Reshaping an antibody interface against a bacterial STAS domain protein

The target was a bacterial STAS domain-containing protein: MLRITVMSQTKEEVVLKVEGRVSGADVELLEQEGTRYLRDAGRLTLDLTGVRFIDEAGLALLQRWSGERLTLRGGSPFVCALLAAHGLLSHEGGPHGG

The starting binder was an antibody Fv: VH: EVHLQQSGPELVKPGASVKMSCKTSGYIFTNGLIHWMKQSHGKSLEWIGGILFIKGSTTYNQKFKVRATLTVGRSSSTAYMDLRSLTSEDSAVYYCVRFSLTEDTQQQVWGAGTTVTVSS VL: DIVLTQSPGSLTVSLGQRATISCRASESVSYYGVNILHWYQQKPGQSPKLLIYRASNLAFGIPARFNGSGSGTDFALTINPVEADDVATYFCQQLLKQPFTFGGGTKLEIK

Folding the sequences together gives this model.
């Protein structure tokens, strides 16, 4: 079950909190929501603190969004390791949190 | 159990290309990321790149991007690396590695390696 | 690129003693408190084997005499007690920032 909550929205950035599993048909939901906000904002930030799992479709989506337009925050040790292995933490925008 | 079977050794001349394979067998429970690593004799490893097995999305070490191409054949459960314009510096053992990441553990399955020898 | 510097390059110890191998990163390999640094054992003619993941976690089937520690830029692998089966080369690897990089290796020998 995937839940998406808008945490903040400006012309420069939209921050979405993502919770649950990013897998299967829910990847399409995340794509639709993220793409909608990216039309009006320069950058999408995903707070992954509540994410328990991401499948290949989810990882492929994040790779398509990667670069200067996507920032990832938080995540369990498992999710962090998964994202790192797929090159999603090597963008210059993800060094240290708070 | 997951096993990676890599193609046999290659002896080639400078300037040639080699395409090596990495066949996955066994049951796979997690996402399918395949990384490729190079190890010259007596030295450490270098990461060449990675590929998502189902989606085919790739990432590359920029050092190798011009000469290396990673692909997958999903129907054959095989990942491939095509390495072009070989020189003596490309003589090495090349490994494919499948990363299996779970919430509680991390596991890696390494192929036995493909030895490439570039002779003058 | 993040450079990993291992020390020593080689190490000779007696059976039953402690061996400590250092890995220093040129910049932090920590992401939100998670150290994305791994340790591998490689015996001659074999593929590397994962020993320690995320700095301090034993990989499946690895004996508890292997221990990983450190954070940020400074990491260590400790083998205590050293056994004959531990003769190998050991590598650290960071998997935080592409290109992913390895340390130069440390050869462990038994006297």
């Amino acid at each position: 079950m995937l839940r998406i909550t808008v945490m903040s929205q400006t012309k420069e950035e939209v921050v979405l909190k993502v919770e649950g599993r990013v897998s299967g048909a829910d990847v399409e939901l995340l794509e639709q929501e993220g793409t909608r906000y990216l039309r009006d904002a320069g950058r999408l930030t995903l707070d992954l603190t509540g994410v328990r799992f991401i499948d290949e479709a989810g990882l492929a989506l994040l790779q398509r969004w990667s670069g200067e337009r996507l920032t990832l925050r938080g995540g369990s040790p498992f999710v962090c390791a998964l994202l790192a292995a797929h090159g999603l933490l090597s963008h210059e925008g993800g060094p240290h949190g708070g | 159990e997951v096993h990676l079977q890599q193609s046999g050794p290659e002896l080639v001349k400078p300037g040639a290309s080699v395409k090596m394979s990495c066949k996955t067998s066994g049951y796979i429970f997690t996402n399918g990321l395949i990384h490729w690593m190079k190890q010259s004799h007596g030295k450490s490893l270098e990461w060449i790149g990675g590929i998502l097995f189902i989606k085919g999305s790739t990432t590359y070490n920029q050092k190798f991007k011009v000469r290396a191409t990673l692909t997958v054949g999903r129907s054959s459960s095989t990942a491939y690396m095509d390495l072009r314009s070989l020189t003596s510096e490309d003589s090495a053992v090349y490994y494919c590695v499948r990363f299996s990441l779970t919430e509680d553990t991390q596991q890696q399955v390494w192929g036995a390696g493909t030895t490439v020898t570039v002779s003058s | 690129d993040i450079v990993l510097t291992q020390s020593p390059g080689s190490l000779t110890v007696s059976l039953g003693q402690r061996a400590t191998i250092s890995c220093r990163a040129s910049e932090s390999v920590s992401y939100y408190g998670v150290n994305i640094l791994h340790w591998y054992q490689q015996k001659p003619g074999q593929s590397p084997k994962l020993l320690i993941y995320r700095a301090s976690n034993l990989a499946f089937g690895i004996p508890a005499r292997f221990n990983g520690s450190g954070s940020g830029t400074d990491f260590a692998l400790t083998i205590n007690p050293v056994e004959a089966d531990d003769v190998a080369t050991y590598f650290c690897q960071q998997l935080l920032k592409q290109p992913f990089t390895f340390g130069g290796g440390t050869k462990l020998e038994i006297k």

Residues are numbered sequentially along each chain, not by an antibody scheme. H: marks the heavy chain, L: the light chain, and target residues have no prefix. All structures were predicted, and each outcome came from comparing modelled interfaces rather than from measurement.

The site centred on a largely nonpolar helical stretch from Pro77 to His86, where both antibody chains gathered around Ala84 and Ala85. On one side, CDR-H2 met the helix bearing Glu56, Leu59 and Ala60. On the other, CDR-L3 followed the loop containing Gly87, Leu89 and Ser90. Each round modified the incumbent, the best design so far.

Round 1 changed H:Leu33 to Phe and H:Leu101 to Tyr. The first leucine lay against Ala85 and His86, the second against Leu82. Predicted binding was essentially unchanged, and the starting design stayed. H:Phe33 kept the same partners, while H:Tyr101 spread across Phe78, Ala81, Leu82 and Ala85, so wider contact did not guarantee a gain.

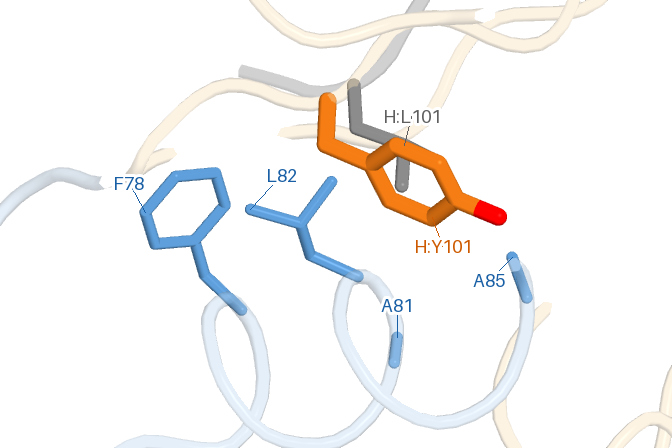
H:Leu101 to Tyr beside Phe78, Ala81, Leu82 and Ala85, with the old side chain gray, the new one orange and target residues blue. Each close-up shows one of several predicted models, with close polar atoms joined by dashes; the discussion ignores those that don't recur across predictions.

Round 2 paired H:Thr102 to Val with L:Phe100 to Trp. The threonine grazed Phe78, and the phenylalanine rested on Ala84 and Ala85. Predicted affinity fell. The variant could not be placed reliably, so crowding of the helix by the larger tryptophan is only a possibility.

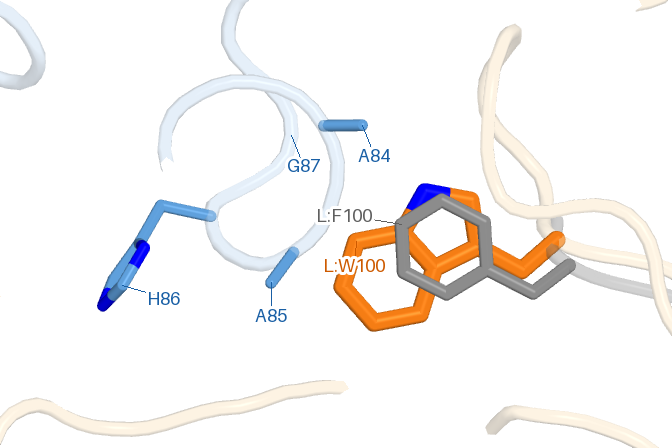
L:Phe100 to Trp, shown with Ala84, Ala85, His86 and Gly87.

Round 3 tried L:Ile36 to Phe, at a CDR-L1 position touching Ala84. Predicted binding stayed about the same, and the replacement was not kept. The ring also reached Cys80 and Ala81, but H:Leu52 lost contact with Leu59 and Ala60. A gain on one side may have been offset on the other.

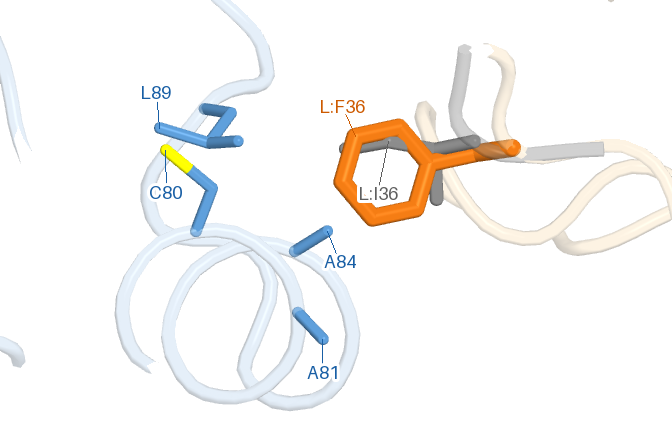
L:Ile36 to Phe near Cys80, Ala81, Ala84 and Leu89.

Round 4 combined H:Leu101 to Phe in CDR-H3 with L:Leu95 to Glu in CDR-L3. These leucines touched Leu82 and Ala85, respectively. Predicted binding improved, and the variant became the incumbent. H:Phe101 covered Phe78, Ala81, Leu82 and Ala85, while L:Glu95 stayed on Ala85. Elsewhere, H:Asn31 gained contact with target Phe53, and L:Arg54 with Ala81. Covering more of the nonpolar helix plausibly helped, but tyrosine had reached the same residues in round 1 without a net benefit, and neither replacement was tested alone.

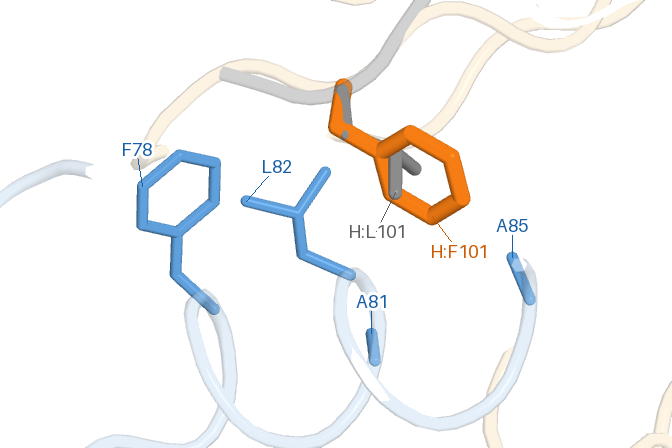
H:Leu101 to Phe beside Phe78, Ala81, Leu82 and Ala85.

Round 5 changed H:Asn31 to His, L:Ser30 to Arg and L:Ile36 to Asn. The original asparagine touched target Phe53 and Leu82, the serine had no consistent partner, and the isoleucine met Ala84. Predicted binding was much weaker, and no dependable arrangement emerged. Putting a polar amide against Ala84 may have hurt, but the effects could not be separated.

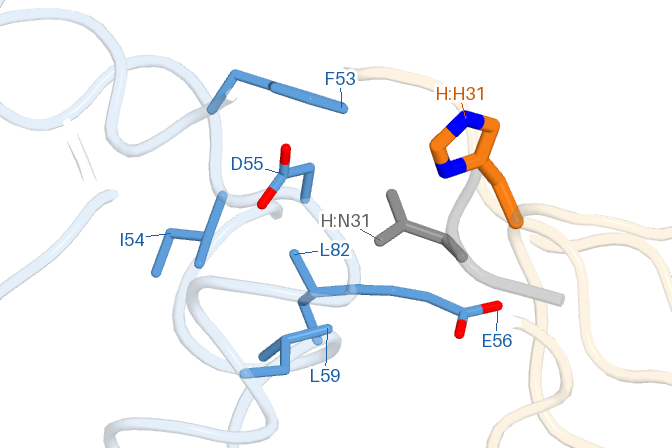
H:Asn31 to His, overlaid on the incumbent's pose, near target Phe53, Asp55, Glu56 and Leu82.

Round 6 tried H:Asn31 to Val with L:Val34 to Trp. The asparagine sat against target Phe53 and Leu82, and the light-chain valine against Pro77 and Cys80. The variant was expected to be a weaker binder. Its placement was uncertain, leaving either the lost amide or the added bulk as a possible cause.

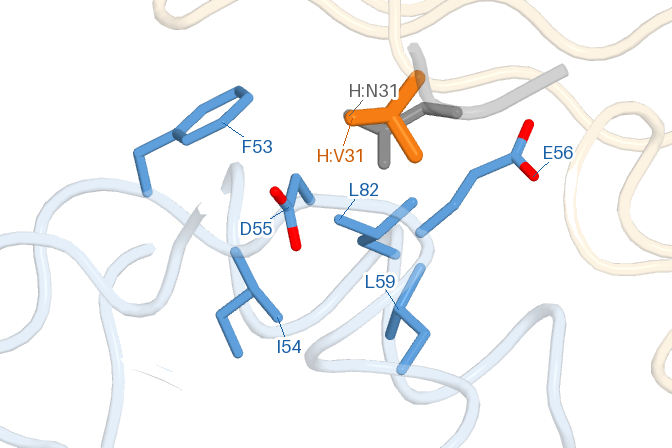
H:Asn31 to Val among target Phe53, Glu56, Leu59 and Leu82.

Round 7 changed H:Ile54 to His in CDR-H2, where the isoleucine leaned on Glu56 and hydrogen-bonded to it through its backbone. Predicted affinity held roughly level, so the incumbent remained. Histidine preserved both interactions, and H:Asn31 gained a contact with Asp55 and a hydrogen bond to the Glu56 backbone. The tolerance may reflect a main-chain bond that either residue could supply.

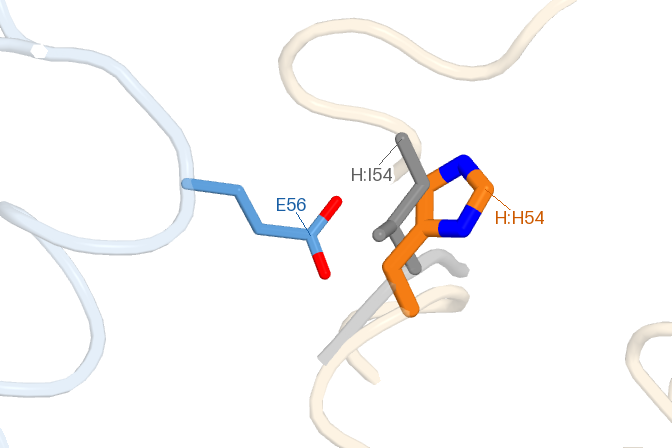
H:Ile54 to His next to Glu56.

Round 8 made two CDR-H3 replacements, H:Phe99 to Val and H:Phe101 to Glu. The first ring only brushed Ala85, whereas the second covered Phe78, Ala81, Leu82 and Ala85. Predicted binding was reduced. H:Val99 made no lasting contact, and H:Glu101 lost Ala85 but kept the other partners. Burying a carboxylate on a nonpolar surface is usually costly, which may explain the result, though shrinking H:Phe99 could also have mattered.

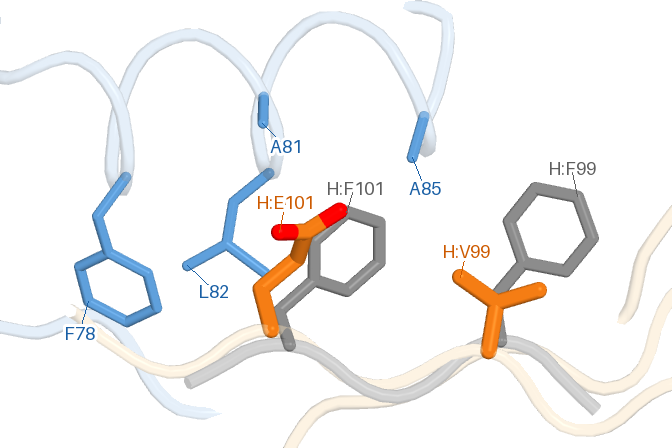
H:Phe101 to Glu and H:Phe99 to Val, with Phe78, Ala81, Leu82 and Ala85.

Round 9 brought together H:Leu52 to Phe, L:Ser30 to Asp and L:Glu95 to Tyr. The leucine nestled among Glu56, Leu59, Ala60 and His86, the serine lacked a regular contact, and the glutamate touched Ala85. Predicted affinity fell sharply. No trustworthy contacts were available to explain it, although the new rings may have overfilled spaces suited to smaller side chains.

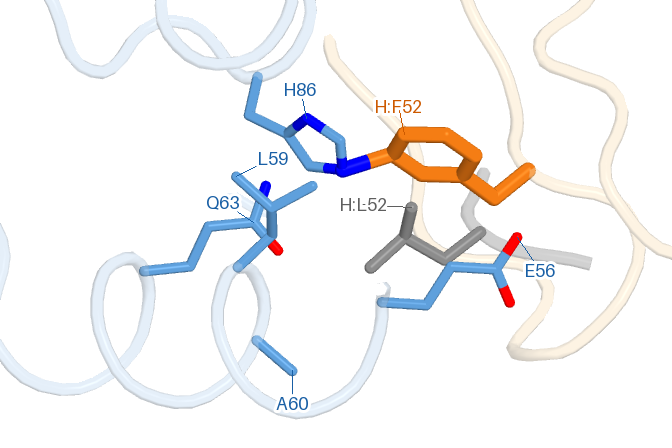
H:Leu52 to Phe among Glu56, Leu59, Ala60, Gln63 and His86.

Round 10 changed H:Asn31 to Phe, L:Tyr31 to Glu and L:Gln98 to His. The asparagine touched target Phe53 and Leu82. The tyrosine lay on Cys80 and Leu89 and hydrogen-bonded to the Leu72 backbone, while the glutamine touched Gly87 and bonded to Ser90 through its own backbone. Predicted binding was greatly reduced, and the binding geometry was unresolved. Trading a ring for a charge beside Cys80 and Leu89 is one of several plausible causes.

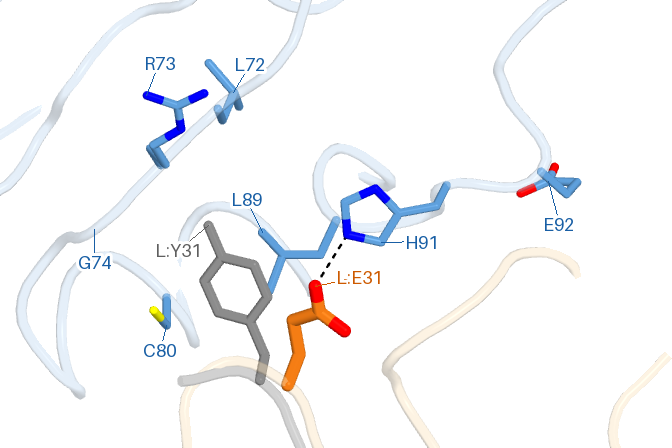
L:Tyr31 to Glu near Leu72, Gly74, Cys80 and Leu89.

Round 11 tested H:Phe53 to Thr, at a CDR-H2 residue in only glancing contact with Glu56. This variant was expected to be a much weaker binder, and it had no convincing placement. So slight a contact does not explain the loss. The ring may instead have supported the shape of its own loop.

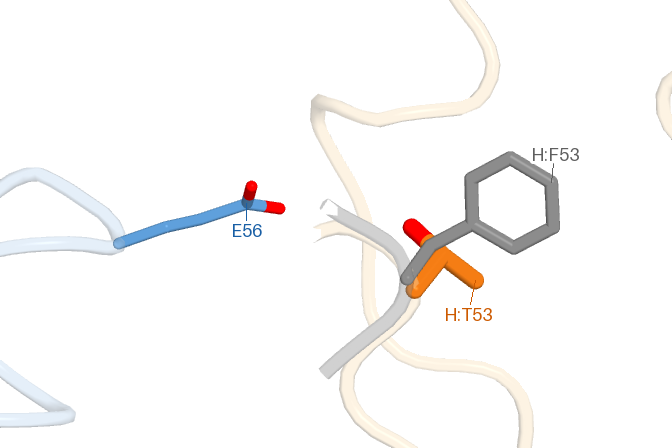
H:Phe53 to Thr beside Glu56.

Round 12 changed L:Leu96 to Arg, where the CDR-L3 leucine rested on Leu89. Predicted affinity rose, and the replacement joined those from round 4 in the incumbent. The arginine hydrogen-bonded to the backbone of Ser90 and His91. In addition, H:Glu103 formed a salt bridge with Arg21 and L:Lys97 reached His91, while H:Lys55 lost Glu56 and H:Asn31 lost target Phe53. A long hydrogen-bond donor probably suited the exposed carbonyls of this target loop.

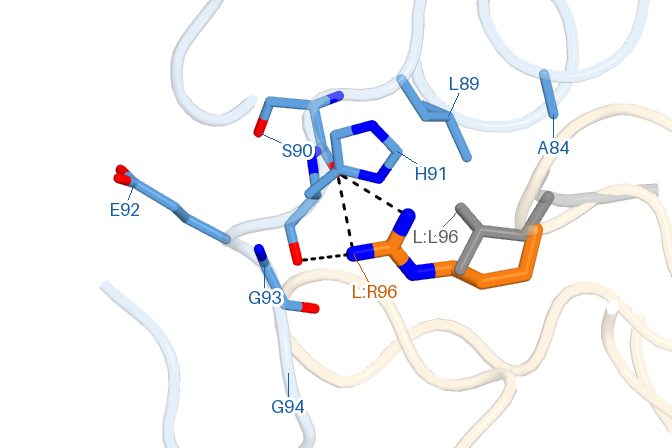
L:Leu96 to Arg alongside Leu89, Ser90, His91 and Glu92.

Round 13 combined H:Asn31 to Glu, H:Ile54 to Tyr and L:Ile36 to Phe. By now H:Asn31 only skimmed Glu56, H:Ile54 still touched and hydrogen-bonded to it, and L:Ile36 lightly met Ala84 and Leu89. Predicted affinity decreased steeply, leaving no reliable model of the complex. Added negative charge or bulk near Glu56 seems the likelier cause, since L:Phe36 had been tolerated in the starting design.

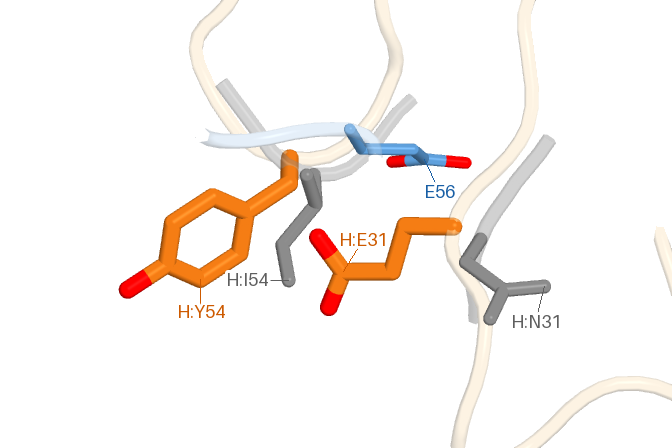
H:Asn31 to Glu and H:Ile54 to Tyr, overlaid on the incumbent's pose, beside Glu56.

Round 14 paired H:Ile54 to Tyr with H:Gln106 to Glu. The isoleucine engaged Glu56, and the glutamine just reached Ala81. Predicted binding was far weaker, again without a settled placement. Its presence in two large losses cast suspicion on H:Tyr54, which may be too big where histidine fitted, but each time it came with a new glutamate.

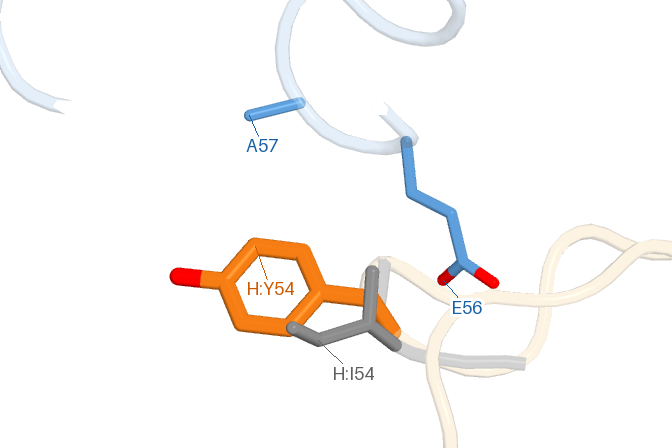
H:Ile54 to Tyr, overlaid on the incumbent's pose, near Glu56 and Ala57.

Round 15 changed H:Phe101 to Ile, L:Tyr31 to Trp and L:Glu95 to Val. The phenylalanine covered Phe78, Ala81, Leu82 and Ala85. The tyrosine bonded to the Leu72 backbone and touched Cys80, Leu89 and Gly93, while the glutamate grazed Ala84, Ala85 and Leu89. Predicted binding was stronger, and all three replacements were kept.

L:Trp31 gave up the hydrogen bond but added packing against Leu72, Gly74 and Leu83. H:Ile101 retained Phe78, Ala81 and Leu82, and L:Val95 settled on Ala84. L:Gln98 gained a hydrogen bond to the Gly87 backbone, while the Arg21 salt bridge and the contact of L:Phe100 with Ala85 disappeared. Better nonpolar fit may have outweighed those losses, though no single replacement can take the credit.

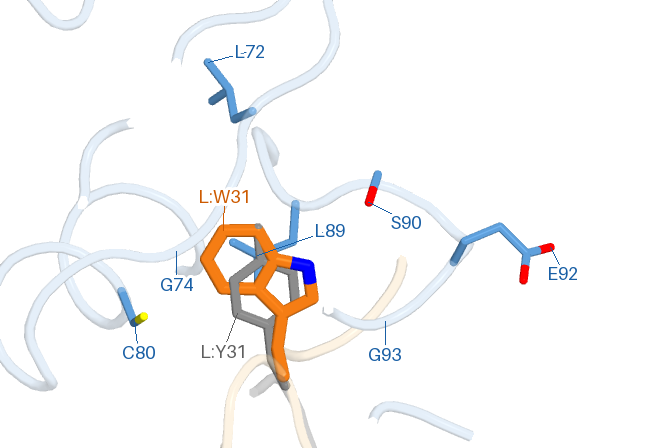
L:Tyr31 to Trp among Leu72, Gly74, Cys80, Leu89 and Gly93.

The round 15 variant was the best design overall: VH: EVHLQQSGPELVKPGASVKMSCKTSGYIFTNGLIHWMKQSHGKSLEWIGGILFIKGSTTYNQKFKVRATLTVGRSSSTAYMDLRSLTSEDSAVYYCVRFSITEDTQQQVWGAGTTVTVSS VL: DIVLTQSPGSLTVSLGQRATISCRASESVSWYGVNILHWYQQKPGQSPKLLIYRASNLAFGIPARFNGSGSGTDFALTINPVEADDVATYFCQQVRKQPFTFGGGTKLEIK

Its net replacements were H:Leu101 to Ile, L:Tyr31 to Trp, L:Leu95 to Val and L:Leu96 to Arg. It was expected to be a much stronger binder than the starting antibody, although confidence in its modelled interface was only moderate.

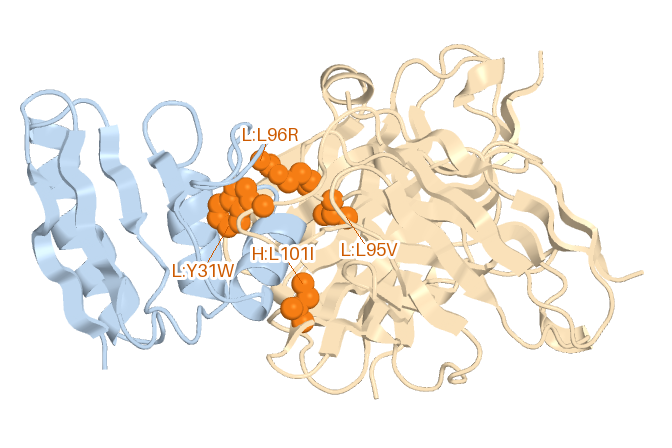
The final complex, with the target pale blue, the binder pale orange and side chains that differ from the start as orange spheres.

Against this target, the predictions favored nonpolar coverage of the central helix and hydrogen bonds to the loop after it. That meant a hydrophobic side chain such as H:Ile101 over Phe78, Ala81 and Leu82, a broad aromatic such as L:Trp31 by Cys80, Leu83 and Leu89, and a compact residue such as L:Val95 on Ala84. Along the loop they favored donors to the target backbone: L:Gln98, and above all L:Arg96, the only improvement isolated to one replacement. H:Leu33, H:His35, H:Leu52 and H:Ile54 carried the interface around Ala85, His86 and Glu56.

The predictions argued for keeping H:Phe53 despite its slight contact. More tentatively, because these replacements came in groups, they disfavored replacing H:Asn31, putting acidic residues at H:101 or L:31, and introducing larger aromatics at H:52, L:34, L:95 or L:100, or tyrosine at H:54.